# Mutating a minibinder against a CBS domain-containing protein

The target is a CBS domain-containing protein.

Target sequence: MRAGELAAPYPTVDLSTPVIDAARLMAAENLPGLIVVDGDRPVTILPGTQVLQLAVPGYCQDDPALARVIDERSADLFVRNLGDRTVAEALPQEHRDLPVLEPDATVLEIAAVMARSRSPLVAIAEHNGPLLGVITLDALLERVLA

Starting binder sequence: SRVNRILERVREKLGDEEYERFMREYDKFLERTGLSREDADDEEPEFSFLIAIVFIAAFFLLN

Co-folded model of the target and the binder:
């Protein structure tokens, strides 16, 4: 079995997408991150932890008990601050490349790339081509143990 | 732990004899990275253990 057969649809956003919309998608789909595309080409990953760090003030991260006493209006302010940014603005200047493999990649090649990149996701696309799908570490485990 | 449940699935698929061979290679892999089986109960290193299982299981199970 090759990467093209293992790849599955995965939620994406583009660089101009408001970060608040990306955050809502991750929450609604219970995802740890999203694939960022430019047109239909995979570019990078937007980690959920990066979005969270932008939305939550440092003092709440230092003392989570403060979040329990913050009323709903204060929480709306955190979300509003986030909503002025795009995905492009939320990405770190020096971000890890999203690993991309071609549809003929083997299971061992996929696992090797996941290990090297320390990424639980690999995008599948032809060279400079559109995103065909994503392989997760969980999907890879299930395939090997099927 | 999740890692332990996945190793149980490996054993069921391979049978006891091949599983012993698998576990020897798995232990060698862990030693090279400074890990032990007991570390698999920690949530932070789970990725490393799952990748190790995939690499080694691919040799044993996929043709």
């Amino acid at each position: 079995m090759r990467a093209g057969e293992l790849a599955a649809p995965y939620p994406t956003v583009d660089l101009s997408t408001p970060v608040i919309d990306a955050a809502r998608l991750m929450a609604a789909e219970n995802l740890p991150g999203l694939i960022v595309v430019d047109g239909d080409r995979p570019v990078t990953i937007l980690p959920g932890t990066q979005v969270l760090q932008l939305a939550v003030p440092g003092y709440c991260q230092d003392d989570p008990a403060l979040a329990r006493v913050i009323d709903e209006r204060s929480a709306d302010l955190f979300v509003r601050n986030l909503g002025d940014r795009t995905v492009a603005e939320a990405l770190p200047q020096e971000h890890r490349d999203l690993p991309v493999l071609e549809p003929d990649a083997t299971v061992l090649e996929i696992a090797a790339v996941m290990a090297r990149s320390r990424s639980p996701l690999v995008a599948i696309a032809e060279h400079n081509g559109p995103l065909l799908g994503v392989i997760t570490l969980d999907a890879l485990l299930e395939r090997v143990l099927a | 732990s999740r890692v332990n449940r996945i190793l149980e699935r490996v054993r069921e698929k391979l049978g006891d004899e091949e599983y012993e061979r698998f576990m020897r290679e798995y232990d060698k892999f862990l030693e090279r990275t400074g890990l032990s089986r007991e570390d698999a109960d920690d949530e932070e290193p789970e990725f490393s253990f799952l990748i190790a299982i995939v690499f080694i299981a691919a040799f044993f199970l996929l043709n």

All structures and outcomes here come from computational predictions, and none has been measured experimentally.

## Mutant 1: I6L

With I6L, the binder's predicted hold on the target loosens sharply. I6, in the binder's first helix, packs against target L141. Leucine is just as hydrophobic and differs only in branching, but the mutant has no reliable bound structure, so there are no new contacts to explain the drop. The starting design stays.

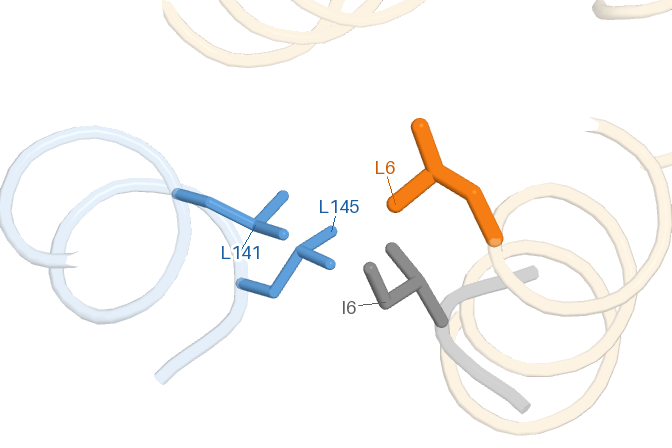
I6L near target L141 and L145, with the old side chain in gray, the new one in orange and target residues in blue. Throughout, dashed lines are the polar contacts of just the one model drawn; only those that persist from model to model count as bonds in the text.

## Mutant 2: R2D + F59I

For R2D + F59I, predicted association is on par with the starting design. Binder position 2 loses its salt bridge to target D138, while isoleucine at 59, in the fourth helix, keeps phenylalanine's contact with target L108. Neither that bridge nor the ring seems essential, but the pair is not kept.

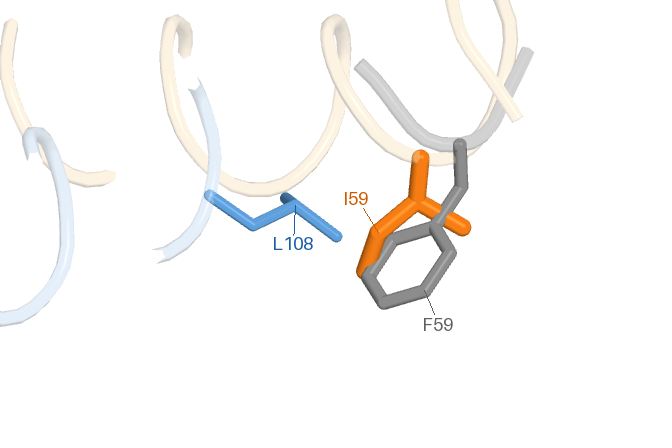
F59I beside target L108.

## Mutant 3: I6V + F47L

The computed verdict on I6V + F47L is greatly reduced binding. Binder F47 normally lies against target M114, R118, S119, P120 and L137, and I6 against target L141. Both replacements are smaller and might leave gaps, but with no trustworthy pose, neither can be singled out.

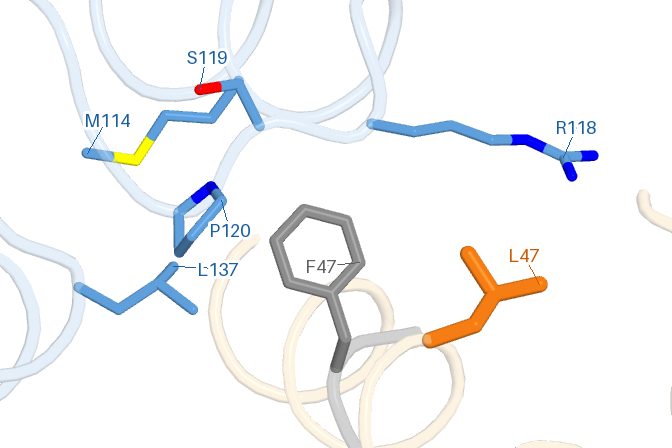
F47L with target M114, R118, S119, P120 and L137.

## Mutant 4: F55I

With F55I, the modelled hold tightens. The binder's phenylalanine touches target L108, A111 and A112, whereas isoleucine touches only L108 and A111. Binder I6 and A58 also lose packing, so added contact is not the explanation. A compact side chain may simply sit better on this helical surface. This becomes the best design so far.

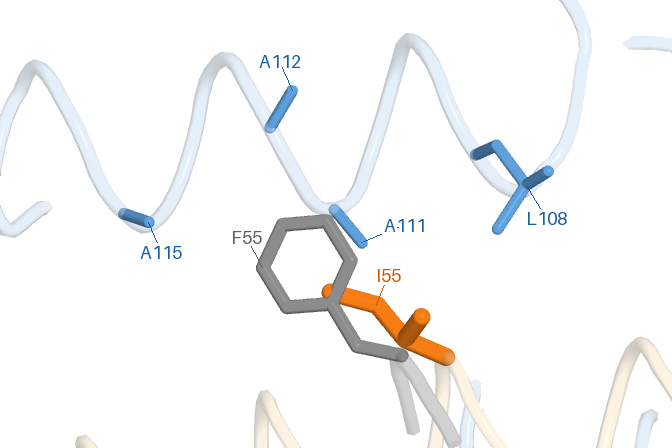
F55I with target L108, A111, A112 and A115.

## Mutant 5: I55N + A58E

For I55N + A58E, predicted association is strongly disfavored relative to the best design so far. Asparagine only grazes target L108 and A111, which isoleucine covered, and glutamate presses against target V107 and L108. Polar groups on this greasy patch probably give up water without finding partners, though either mutation could be responsible.

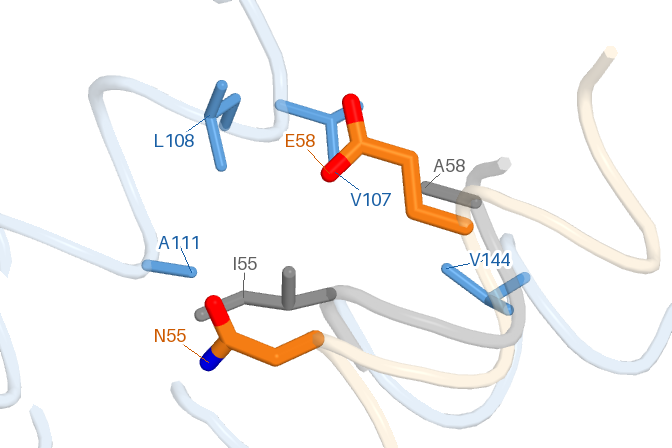
A58E and I55N with target V107, L108, A111 and V144.

## Mutant 6: K13I + E44Q

The verdict on K13I + E44Q is reduced predicted binding. Binder K13 hydrogen-bonds to the backbone of target A146. Isoleucine cannot, and rests against target L145 instead. Binder position 44 has no stable target contact either way, so the missing hydrogen bond is a plausible, unproven cause.

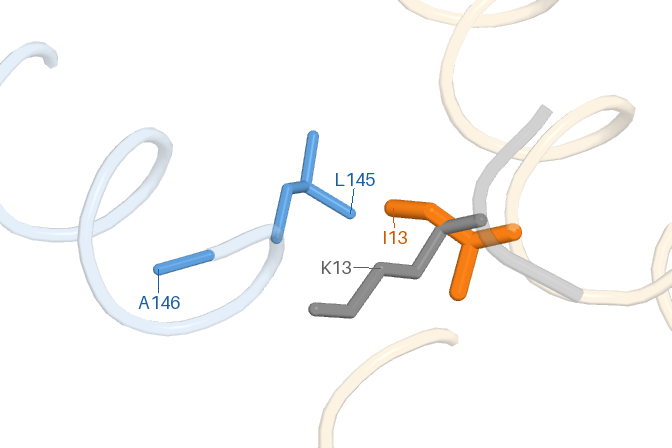
K13I with target L145 and A146.

## Mutant 7: L50K

With L50K, the predicted hold loosens. Lysine keeps leucine's packing against target L137 and L141 and adds a salt bridge to target D138, while binder I6 and I53 gain contact with target L141. These gains don't explain the result, and the F55I design remains the best so far.

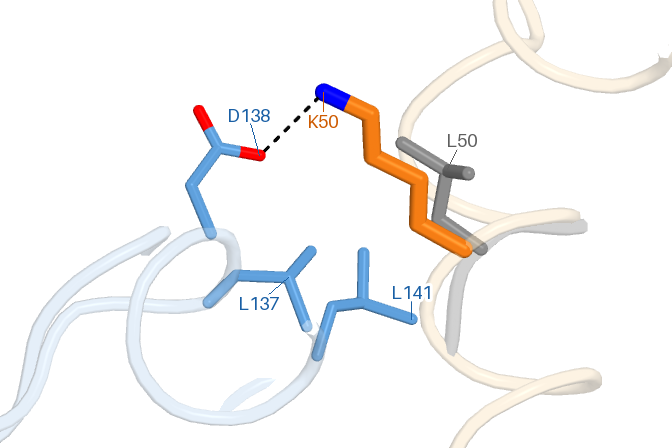
L50K with target L137, D138 and L141.

## Mutant 8: I51V

For I51V, modelled association is about level with the best design so far. One carbon shorter, valine keeps target L137 and trades target M114 for A115. Binder A58 picks up target L108 as binder I55 lets go of it. The site appears to tolerate a slightly smaller hydrophobe, but I51 stays.

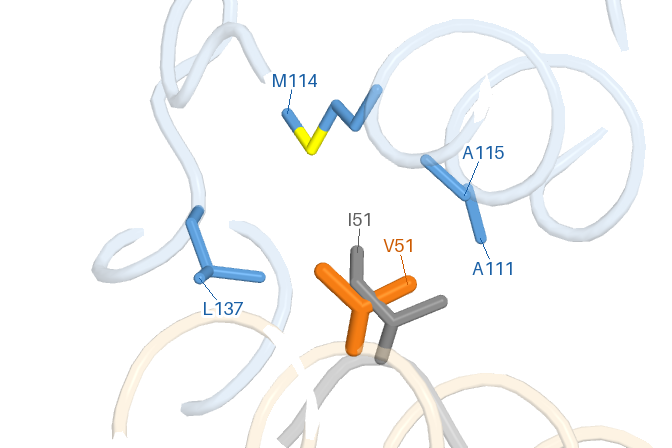
I51V with target A111, M114, A115 and L137.

## Mutant 9: I6L + V54A

The computed verdict on I6L + V54A is essentially unchanged binding. Binder L6 packs against target L145, which isoleucine only brushed, while alanine at 54 keeps target L141 but loses L140. A gain may offset a loss, and the pair is not kept. Leucine at 6 is evidently tolerated here, unlike in mutant 1.

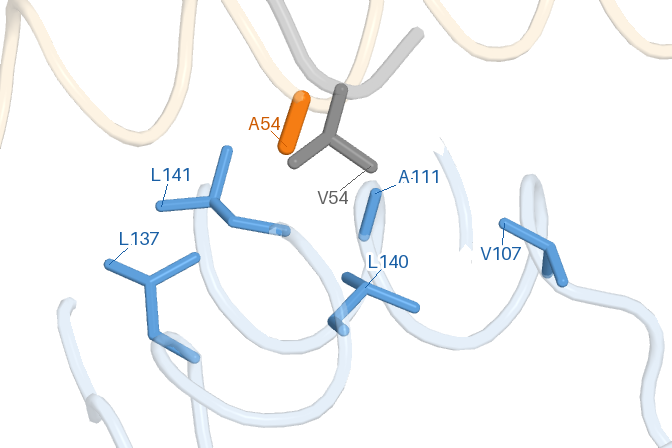
V54A with target V107, A111, L137, L140 and L141.

## Mutant 10: R21K + I55F

With R21K + I55F, the predicted hold weakens. Binder position 21, in the second helix, has no lasting target contact with either residue. The restored ring at 55 reaches target A112 again, alongside L108 and A111. The result agrees with mutant 4, where isoleucine alone outperforms phenylalanine despite touching less.

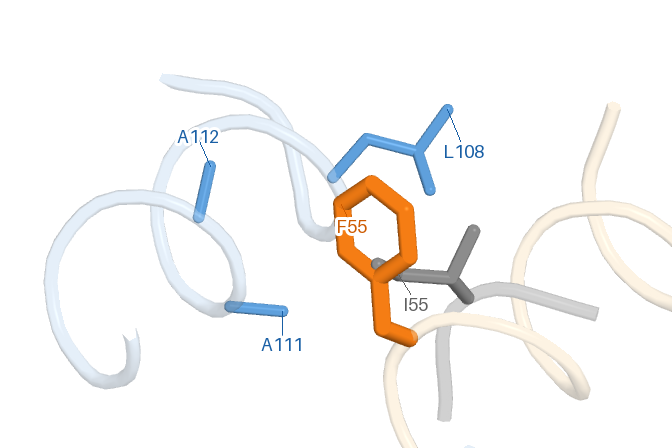
I55F with target L108, A111 and A112.

## Mutant 11: I6L + S48E

For I6L + S48E, predicted association is favored over the best design so far. Binder L6 packs against target L141 and L145, both of which isoleucine only skimmed. Glutamate at 48 forms a salt bridge with target R118, where serine had no stable contact. Either could contribute, and both are carried forward with F55I.

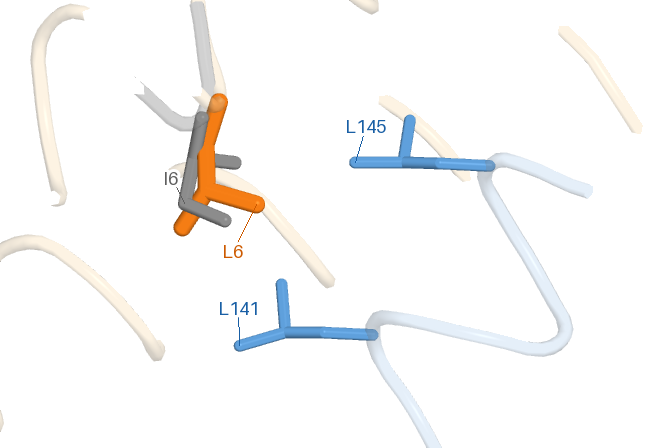
I6L with target L141 and L145.

## Mutant 12: E31R

The verdict on E31R is little change in predicted binding. Neither side chain at this position in the binder's second helix engages the target steadily, which probably explains why reversing the charge matters so little. E31 stays.

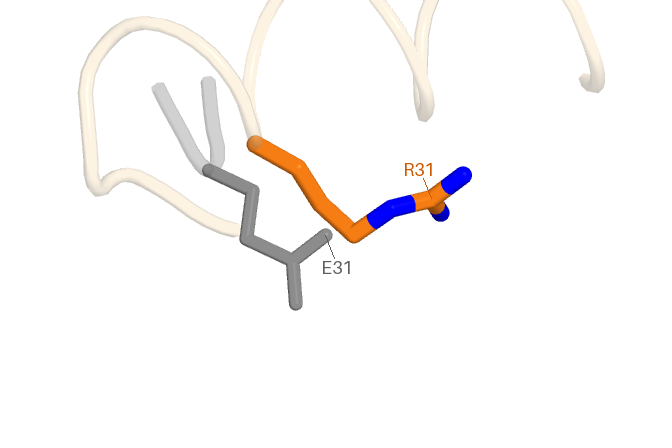
E31R, with no target residue close enough to be drawn.

## Mutant 13: F49A + I51V

With F49A + I51V, the modelled hold loosens greatly. Valine keeps target A115 and L137 but loses M114, and binder L6 slips off target L145. I51V alone was neutral in an earlier background, which casts suspicion on F49A. Binder F49 has no stable target contact, so its ring may support the binder's own fold.

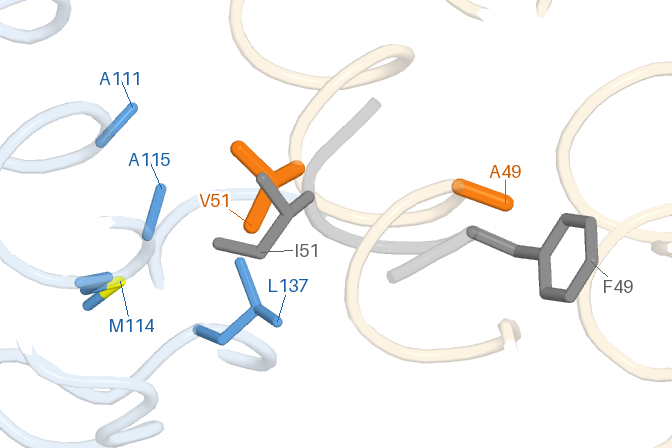
I51V and F49A with target A111, M114, A115 and L137.

## Mutant 14: P45Y + F47E

For P45Y + F47E, predicted association falls far below the best design so far. Binder P45 has no consistent target contact, but F47 covers target A115, R118, S119, P120 and L137. No dependable pose emerges. Swapping that ring for a charge is a likely problem, although tyrosine at 45 could also interfere.

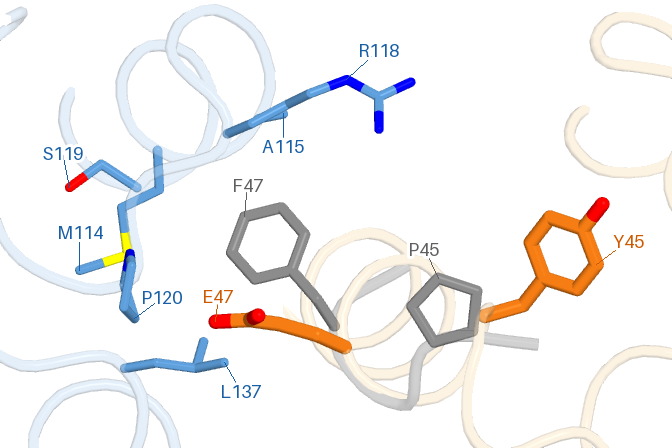
F47E and P45Y with target M114, A115, R118, S119, P120 and L137.

## Mutant 15: I51F + I53D

The computed verdict on I51F + I53D is much weaker binding. Binder I51 fits against target M114, A115 and L137, and I53 against target L141. A ring might crowd the first site, and aspartate is a poor partner for leucine at the second. Without a credible bound structure, both remain guesses.

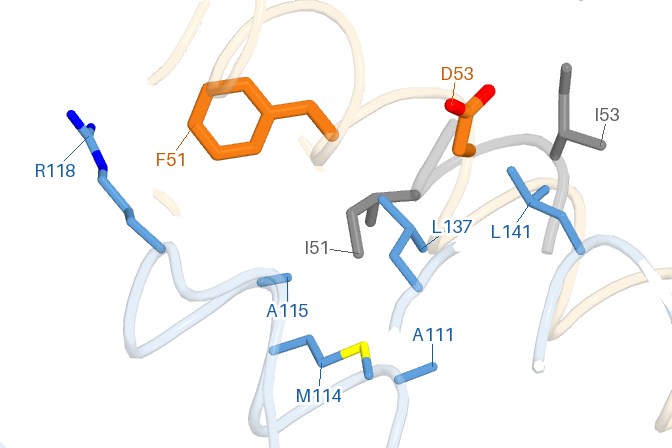
I51F and I53D with target A111, M114, A115, R118, L137 and L141.

## Mutant 16: K13R + L61A

With K13R + L61A, the predicted hold loosens sharply. Arginine hydrogen-bonds to the backbone of target L145 and A146 but lacks lysine's packing against L145. Alanine at 61 loses target V144, and neighboring binder L62 comes off target M1 and V107. Lost hydrophobic packing at the end of the fourth helix may outweigh the extra hydrogen bonding.

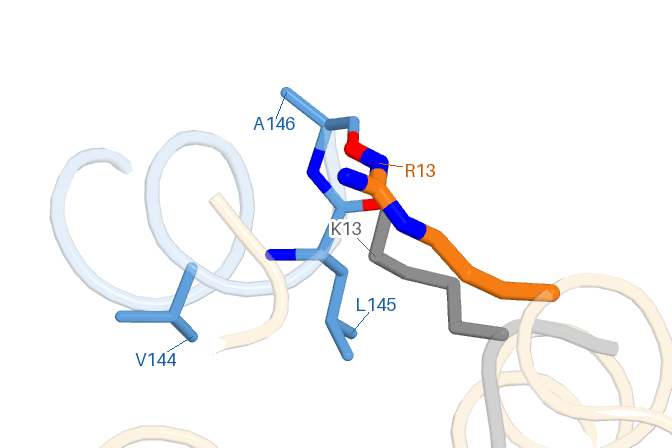
K13R with target V144, L145 and A146.

## Mutant 17: P45N + L50K

For P45N + L50K, modelled association is favored over the best design so far. Binder position 45 still has no steady target contact. Lysine's carbon chain takes over leucine's packing against target L137 and L141, and its amine pairs with target D138, which binder R2 releases.

L50K alone fared worse in mutant 7, so the difference may come from N45 or from the L6 and E48 now present. Both mutations are carried forward.

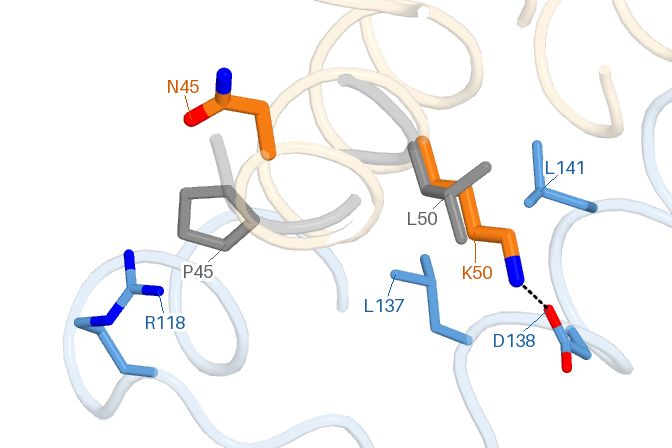
L50K and P45N with target R118, L137, D138 and L141.

## Mutant 18: F47Q + A58F

The verdict on F47Q + A58F is greatly reduced predicted binding. Glutamine keeps target P120 and L137 but loses A115, R118 and S119. Phenylalanine at 58 pushes against target V107 and L108, which alanine only grazed, and binder V54 loses target V144. The missing ring, the added bulk or both could be responsible.

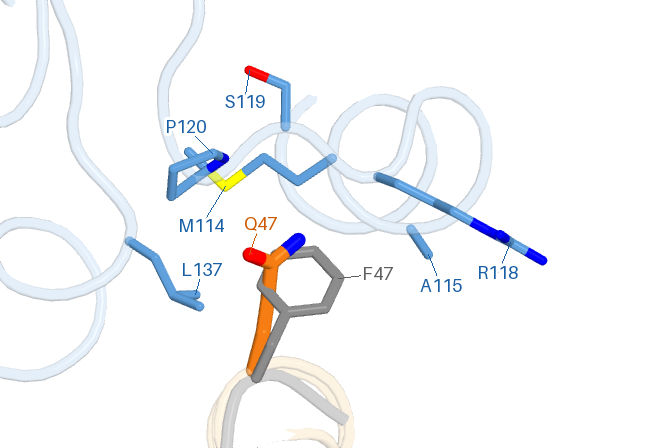
F47Q with target M114, A115, R118, S119, P120 and L137.

## Mutant 19: L6D + R9Y

With L6D + R9Y, the predicted hold becomes much looser. Aspartate replaces leucine against hydrophobic target L141. Tyrosine touches target E142 and L145 but cannot reproduce arginine's salt bridge to E142, and binder K13 loses its hydrogen bond to target A146. The first helix seems to lose both hydrophobic and charge complementarity.

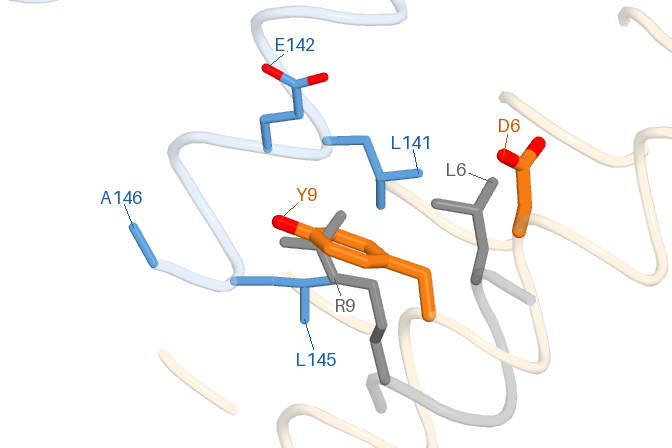
R9Y and L6D with target L141, E142, L145 and A146.

## The final design and what the target wants

The best design overall is mutant 17, which carries I6L + P45N + S48E + L50K + F55I. It is predicted to bind far better than the start, with a confidently modelled interface.

Final binder sequence: SRVNRLLERVREKLGDEEYERFMREYDKFLERTGLSREDADDEENEFEFKIAIVIIAAFFLLN

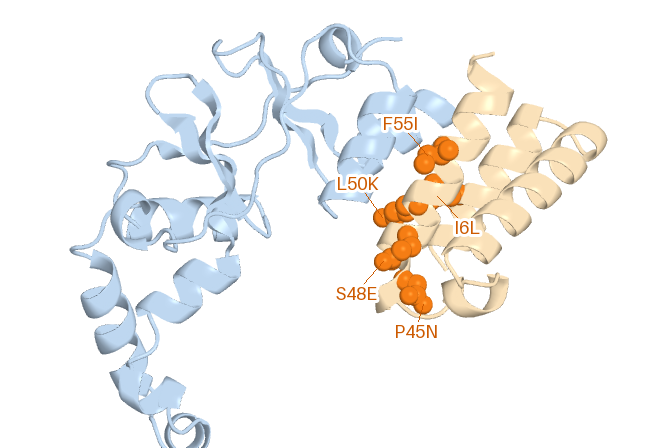
The whole final complex, with the target in pale blue, the binder in pale orange and side chains that differ from the start as orange spheres.

The predictions favor a hydrophobic face on the binder's fourth helix. Binder F47 covers target R118 through P120 and L137, and every mutant replacing it does far worse, though each has a second mutation. Binder positions 51, 53, 54 and 55 suit aliphatic side chains facing target A111, M114, A115, L137, L140, L141 and V144, with isoleucine preferred over phenylalanine at 55. Binder F59, L61 and L62 extend that face to target L108, V144 and V107.

In the first helix, the models favor a hydrophobe at 6 against target L141, R9 paired with target E142, and K13 bonded to the backbone of target A146. Binder E48 and K50 add salt bridges to target R118 and D138, although L6, E48 and K50 appear in improved designs only alongside other mutations.

Mostly on the evidence of paired mutations, the predictions argue against polar or charged side chains at binder positions 6, 47, 53 and 55, added bulk at 51 or 58, and trimming F49 or L61 to alanine.